# Redesigning a minibinder against a bacterial cytochrome c domain protein

The target is a bacterial cytochrome c domain-containing protein.

Target sequence: MFRLSARYAFLASSALWLQPSMAAADDTQIARGEYLVTIGGCNDCHTPGYFFGKPDTSRFLGGSDVGFEIPGQGVFVGRNITPDKETGIGGWTREEIVTALQTGQRPDGRVLAPIMPWHAFAQLTEEDVTSIAVFLQSLKPVSNHVPGPFKPGEKVSTFLFRILPPGETAATAPN

Starting minibinder: DDDDDDDNSVRLELVPYDDDDDDDVLIVIDATFLPNSPSIKIEARGEERREHVRRNAPTYLRIARLAHDVLKSQ

The two are predicted to dock like this:
Amino acid sequence: MFRLSARYAFLASSALWLQPSMAAADDTQIARGEYLVTIGGCNDCHTPGYFFGKPDTSRFLGGSDVGFEIPGQGVFVGRNITPDKETGIGGWTREEIVTALQTGQRPDGRVLAPIMPWHAFAQLTEEDVTSIAVFLQSLKPVSNHVPGPFKPGEKVSTFLFRILPPGETAATAPN
Amino acid sequence: DDDDDDDNSVRLELVPYDDDDDDDVLIVIDATFLPNSPSIKIEARGEERREHVRRNAPTYLRIARLAHDVLKSQ
């Protein structure tokens, strides 16, 4: 008959020791993702109020209030990239998030406009882009419906960052 | 389509969406990406917005470069 009661306490201590190691690994990946999101500037185009000097930190990465107008293509507003299922990317798998970041291909078939710099994110290592996806999935969900994209000529309800050829305004651009 | 402008430049304007006759431009970015002398000029309407732009100038340079790349890809 084993006298395991004292050794159970010792083994239980070993199991608890292993839990902190696994949590540290997850926290390290999340911290790496947060760092990459910060230096990558996702907050600029995905958080309301940024371009007005008052980013709404209660809706961090919850979608932009400014659309980018690309001549001949329309207006593209930074989406809600929090894990909210209805208005964000909560319905996306980690692999779908990585695919969108590196190829511009969304799960719904729409290709992201290149003002979202997926060409640059294609240069990330698999480890780093996965860290970004993990960080995004770790965010608190923000319920915020982002309008658009808008086709050329559609009424737009957001502020606009217009992209203009040099020396032109929208009113004087040649066809 | 025969232009007299520099292929190394881009302009961005932040405006309210308003079909009215008034085009209140809140931020203007004029950027040039010459290989040996890149430059960026950012103008903003109002003191608070001007401070925001100054504190975040690297962000606006990044945005200008992205916009320039998008135009060149067309």

All structures and effects described here come from computation, and none was measured in an experiment.

## Step 1: H52F

H52F is predicted to be harmless but no help, so the starting design stays. In the binder's second helix, His52 hydrogen-bonds to the backbone of target Tyr50 and rests against Tyr50 and Gly53. Phenylalanine cannot make that bond and instead meets the target's Phe51, Phe52 and Gly53. Binder Asn56 and Thr59 also lose their hydrogen bonds to Tyr50, while binder Tyr60 gains one to the Phe51 backbone. The new contacts may roughly offset the lost ones.

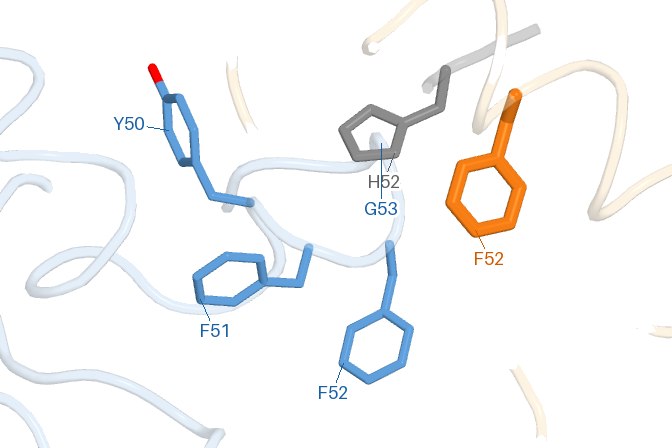
H52F beside target Tyr50, Phe51, Phe52 and Gly53, with the old side chain in gray, the new one in orange and the target's residues in blue. These views use one predicted model apiece and draw its polar contacts as dashes; a bond that most other predictions lack is treated as absent in the text.

## Step 2: D6E+K41R

With D6E+K41R, the model sees no real change, and neither substitution is kept. Binder Asp6, in the first helix, only grazes target Pro166, and the longer glutamate reaches it more fully. Position 41, in the binder's third strand, has no lasting contact with the target as lysine or arginine.

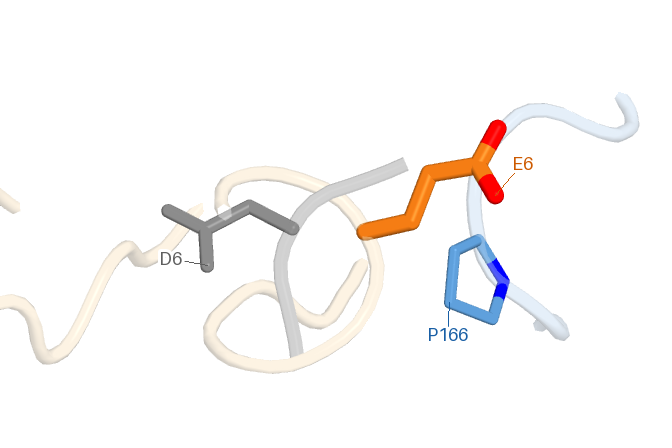
D6E next to target Pro166.

## Step 3: S9T+L14N

S9T+L14N is predicted to diminish binding sharply and is discarded. Both positions lie in the binder's first strand, where Ser9 skims target Pro166 and Leu14 nestles against target Val66 and Phe161. The variant cannot be placed reliably on the target, so its contacts are unknown. A polar asparagine on that hydrophobic patch is the likelier cause, though this pair cannot separate the two.

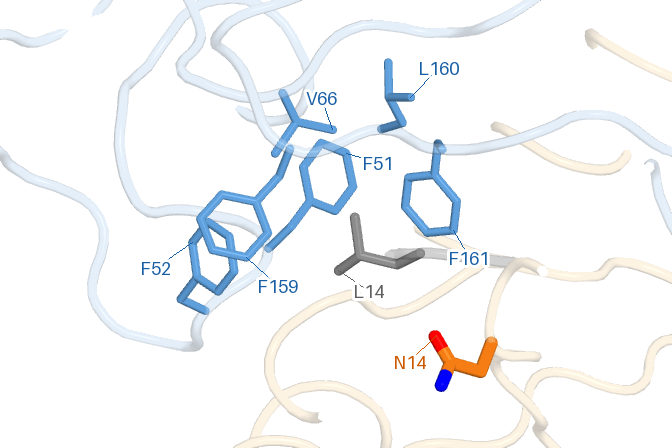
L14N laid onto the earlier design's pose, near target Phe51, Phe52, Val66, Phe159, Leu160 and Phe161.

## Step 4: D6E

On its own, D6E is neutral by the score and is not adopted. The binder's glutamate again settles against target Pro166, which aspartate hardly reaches. This small contact with a target loop seems to be worth little.

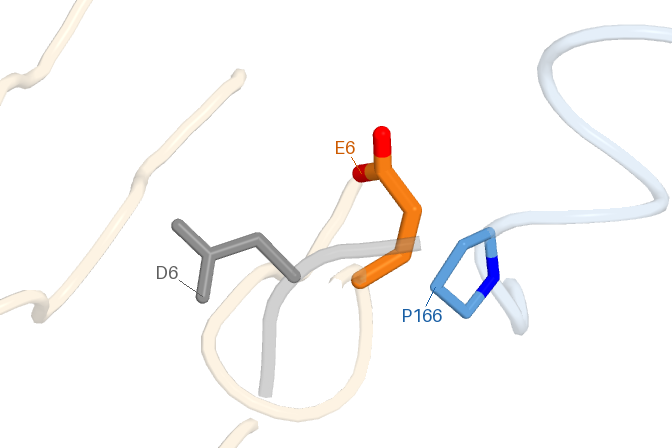
The single substitution D6E with target Pro166.

## Step 5: S9G+S73A

The predicted effect of S9G+S73A is positive, and this becomes the best design so far. The contacts do not explain why. Binder Gly9 brushes target Pro166 as lightly as serine did, and position 73, late in the second helix, has no consistent partner before or after. Alanine generally favors helices and glycine allows more backbone shapes, so the gain may lie in the binder's own fold. Neither substitution can be credited alone.

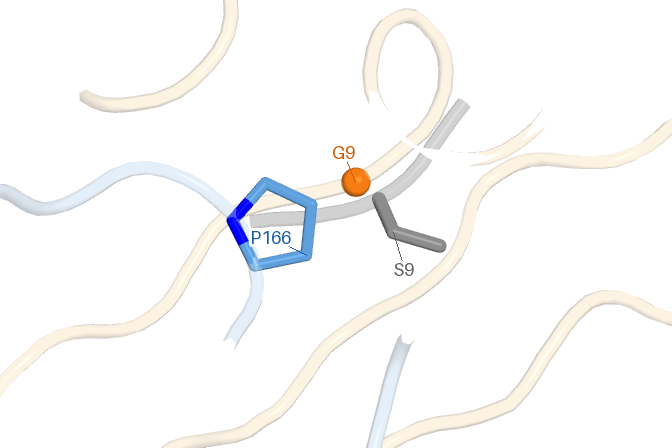
S9G near target Pro166.

## Step 6: L14N

L14N alone makes the binder far less likely to bind, by the model, and is rejected. The leucine that lay against target Val66 and Phe161 is gone, and no dependable complex emerges. Asparagine is similar in size, but burying its amide without hydrogen-bond partners is costly, which suggests this spot needs a nonpolar side chain. This substitution would be enough to account for step 3.

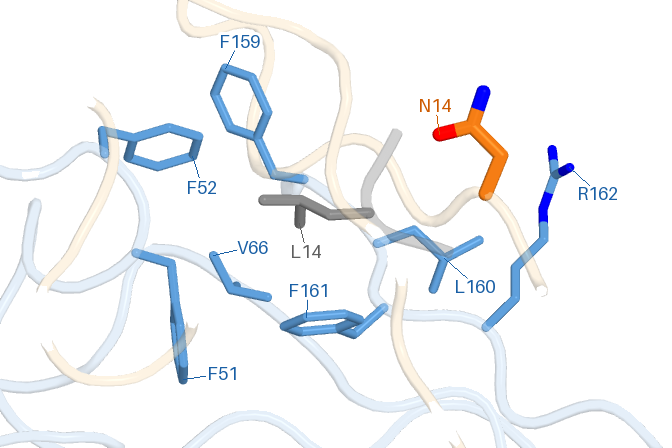
L14N overlaid on the earlier design's pose, among target Phe51, Phe52, Val66, Phe159, Leu160, Phe161 and Arg162.

## Step 7: L26F

L26F leaves the score about level, so leucine stays. From the binder's second strand, Leu26 touches target Phe52 and Phe159, and phenylalanine touches the same two rings. Either hydrophobic side chain appears adequate, and the larger one finds no new partner.

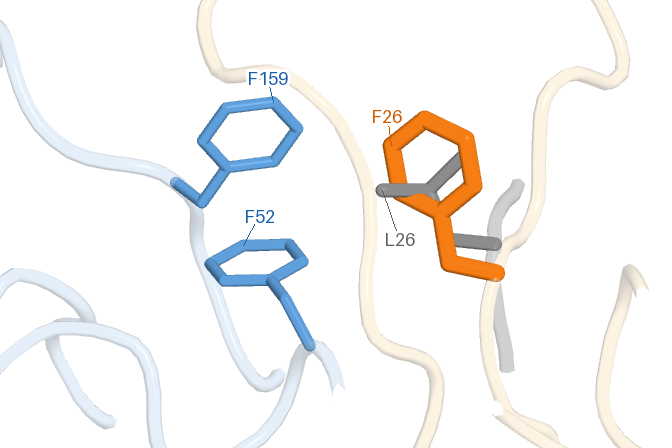
L26F with target Phe52 and Phe159.

## Step 8: D5V+R49W

The predicted effect of D5V+R49W is negligible, and the pair is dropped. Valine gives up binder Asp5's faint contact with target Pro166. In the second helix, Arg49 only grazes target Phe51 and Phe52, whereas tryptophan leans firmly on Phe52. Binder His52 gains contacts with both rings and a hydrogen bond to the Phe51 backbone.

There are losses too: binder Leu14 leaves target Val66, binder Ile29 leaves target Phe161, and the salt bridge from binder Glu48 to target Lys54 disappears. The interface seems rearranged for no net gain.

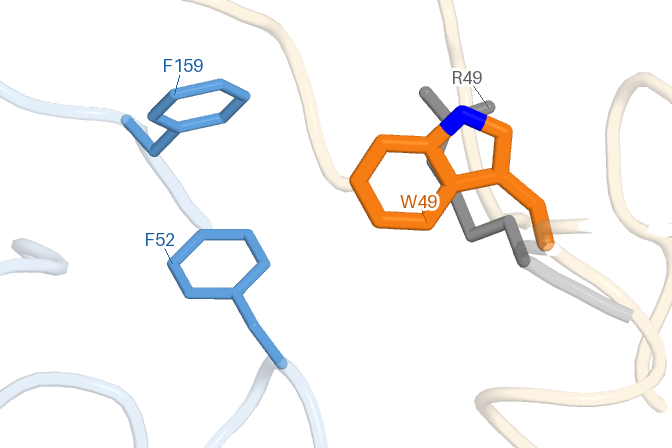
R49W near target Phe52 and Phe159, with the old binder laid onto the new pose.

## Step 9: T59I

T59I is predicted to be neither helpful nor harmful and is not kept. Binder Thr59, in the second helix, touches and hydrogen-bonds to target Asp44 and Tyr50. Isoleucine has no hydroxyl and retains only a nonbonded contact with Asp44. Elsewhere, binder Leu12 picks up target Phe68 while binder Tyr60 loses target Phe161. The threonine's hydrogen bonds appear dispensable.

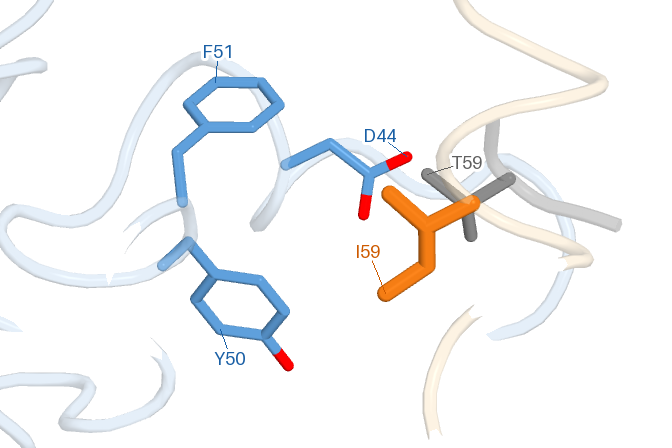
T59I beside target Asp44, Tyr50 and Phe51.

## Step 10: I27V+V70A

I27V+V70A is inferior by the score and is set aside. Both substitutions shrink a hydrophobic side chain. In the binder's second strand, Ile27 reaches target Phe161, but valine falls short. In the second helix, Val70 fits against target Ile70, Pro114 and Ile115, while alanine just brushes target Ile70 and Gln73. Binder Tyr60 also slips off Phe161. Looser nonpolar packing is the probable cause, though the share of each substitution is unknown.

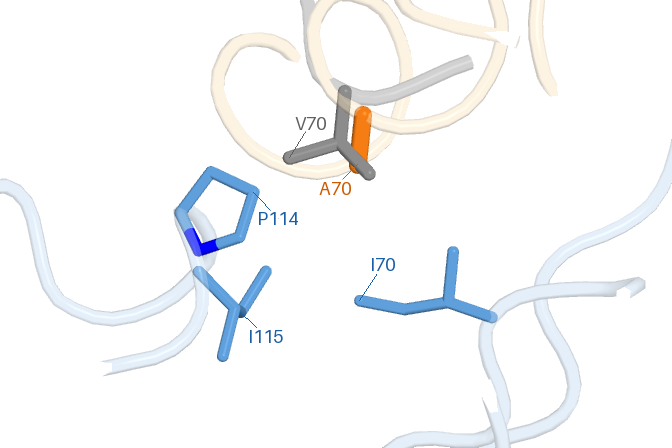
V70A facing target Ile70, Pro114 and Ile115.

## Step 11: E13Y+L66F

E13Y+L66F is predicted to be very harmful, so the best design so far stands. Binder Glu13, in the first strand, pairs backbone to backbone with target Arg162 and lies against target Leu164. Binder Leu66, in the second helix, rests on target Pro117. With both turned aromatic, the model finds no trustworthy binding arrangement. Either ring might crowd its neighbors, and tyrosine also removes a negative charge near Arg162.

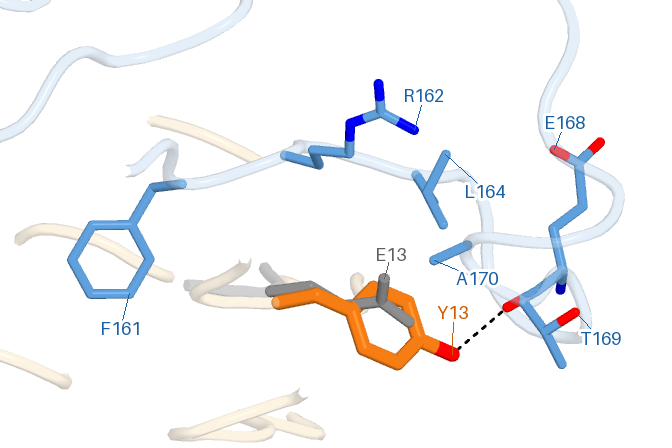
E13Y with target Phe161, Arg162, Leu164, Glu168, Thr169 and Ala170.

## Step 12: E13D+K41L

By the model, E13D+K41L is much less likely to bind, and it is not carried forward. The variant's position on the target is too uncertain to read contacts from. Aspartate keeps the charge of binder Glu13, but it is shorter and less suited to a strand, which could unsettle the pairing with target Arg162 and the contact with Leu164. Binder Lys41 had no regular target partner, though leucine there could affect the fold. Together with step 11, this casts suspicion on replacing Glu13 without proving the case.

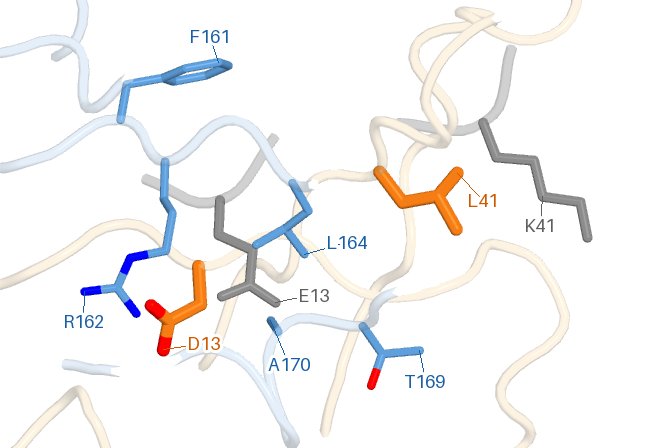
E13D+K41L, shown with target Phe161, Arg162, Leu164, Thr169 and Ala170.

## Step 13: D19S

D19S makes no appreciable difference to the score and is passed over. In a binder loop, Asp19 has a glancing contact with target Lys155, and serine has an equally slight one with target Arg162. Binder Arg11 adds a contact with target Thr169. Position 19 seems too peripheral for its charge to matter much.

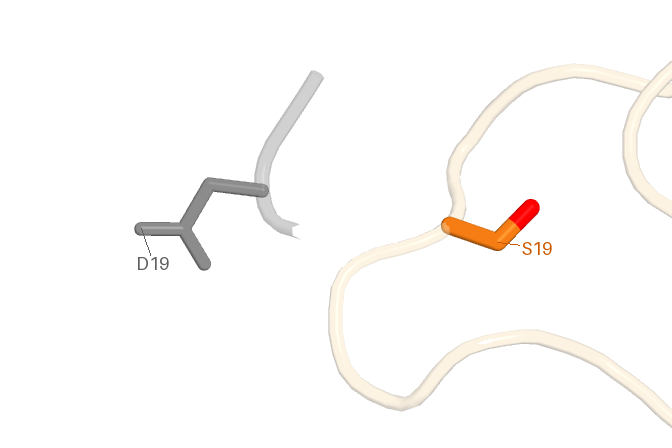
D19S, with the old binder laid onto the new pose and no target residue close enough to draw.

## Step 14: Y17D

Y17D is predicted to be harmless, but without a gain the tyrosine remains. From the loop after the binder's first strand, Tyr17 covers target Val156, Ser157 and Thr158. Aspartate makes only light contact with target Val156, Thr158, Leu160 and Arg162. However, binder Asp18 now touches Val156 and hydrogen-bonds to its backbone, which may make up for the missing ring.

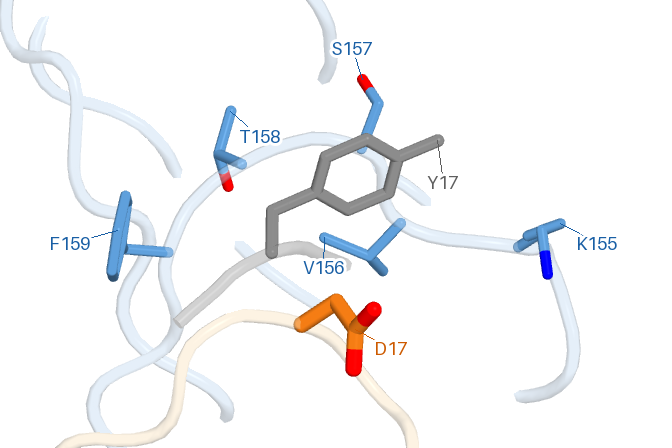
Y17D alongside target Lys155, Val156, Ser157, Thr158 and Phe159.

## Step 15: R11F

The predicted effect of R11F is negative, and arginine is retained. Binder Arg11, in the first strand, lies against target Leu164 and shares a backbone hydrogen bond with it. Phenylalanine holds no stable contact with the target. Binder Leu14 also loses target Val66, binder Val15 loses its side contact with target Arg162, and binder Arg62 loses its salt bridge to target Asp44. Phenylalanine could in principle make the same backbone bond, so these scattered losses suggest a shift in how the binder sits.

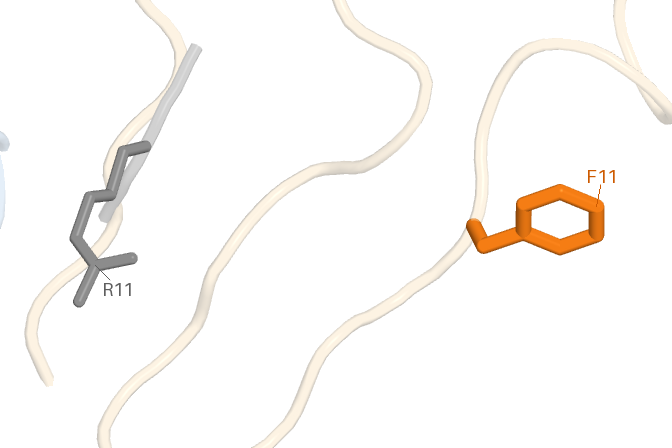
R11F, with the old binder laid onto the new pose and no target residue within drawing range.

## Step 16: R49L

R49L is predicted to boost binding and becomes the best design so far. Binder Arg49 only skirts target Phe51 and Phe52, while leucine sits snugly against Phe52. A nonpolar side chain plausibly suits that ring. Tryptophan also reached it in step 8 without a net benefit, but came with D5V and with losses elsewhere. The smaller leucine may add the contact without disturbing the rest.

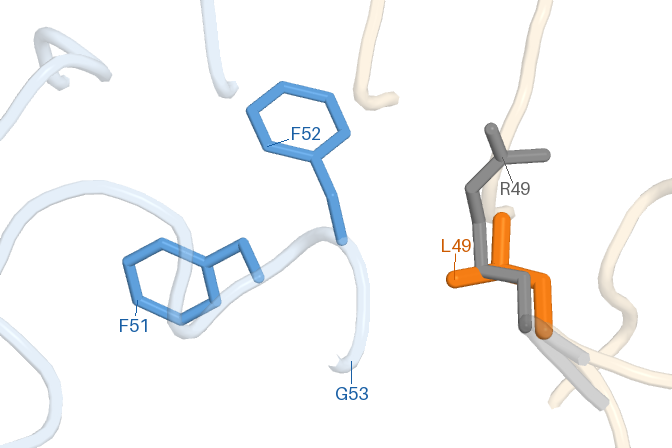
R49L beside target Phe51, Phe52 and Gly53.

## Step 17: T59H

T59H comes out about even by the score and is not taken up. Binder Thr59 touches target Asp44 and Tyr50 and, in this design, hydrogen-bonds to Tyr50. Histidine leaves Tyr50 and bonds to Asp44 instead. Binder Tyr60 gains a contact with Tyr50, while binder Leu14 loses one with target Phe52. As in step 9, this position appears tolerant.

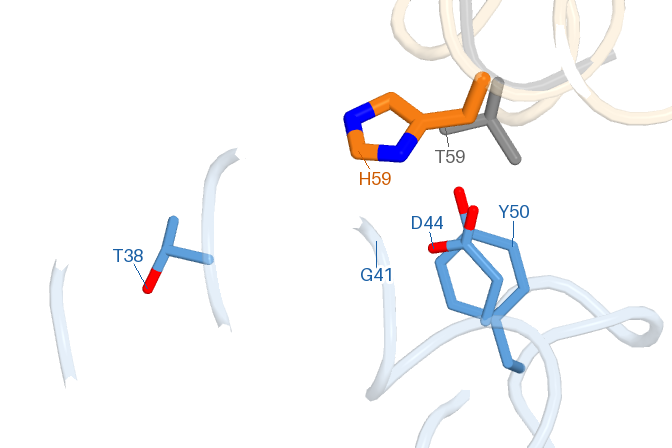
T59H among target Thr38, Gly41, Asp44 and Tyr50.

## What this target wants from a binder

The best design overall carries S9G+R49L+S73A and is superior to the start by the score, with a confidently modelled interface.

Final sequence: DDDDDDDNGVRLELVPYDDDDDDDVLIVIDATFLPNSPSIKIEARGEELREHVRRNAPTYLRIARLAHDVLKAQ

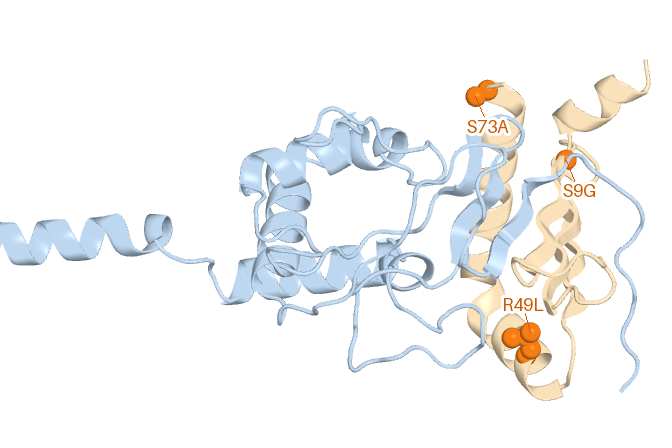
The final complex, with the target in pale blue, the binder in pale orange and the side chains that differ from the start as orange spheres.

The predictions favor a binder strand that pairs with the target's, with Arg11, Glu13 and Val15 making backbone hydrogen bonds to target Leu164, Arg162 and Leu160. They favor keeping Arg11 over phenylalanine and, less certainly, keeping Glu13. Binder Leu14, against target Phe52, Val66 and Phe161, is the clearest case for a hydrophobic side chain. Binder Leu12, Leu26, Ile27 and Ile29 extend that nonpolar surface.

The binder's second helix supplies the rest. Leu49 meets target Phe52, Tyr60 and Ile63 meet target Phe51, Leu66 meets target Pro117, and Val70 meets target Ile70, Pro114 and Ile115. Binder Arg62 adds a salt bridge to target Asp44. Gly9 and Ala73 are favored as a pair, while binder positions 6, 17, 19, 26, 52 and 59 accept the alternatives tried with no predicted gain.

The model argues for avoiding asparagine at binder position 14, shrinking Ile27 and Val70 together, and placing aromatic rings at both 13 and 66. Its clearest single gain comes from a modest nonpolar side chain that reaches target Phe52 while the existing interface stays intact.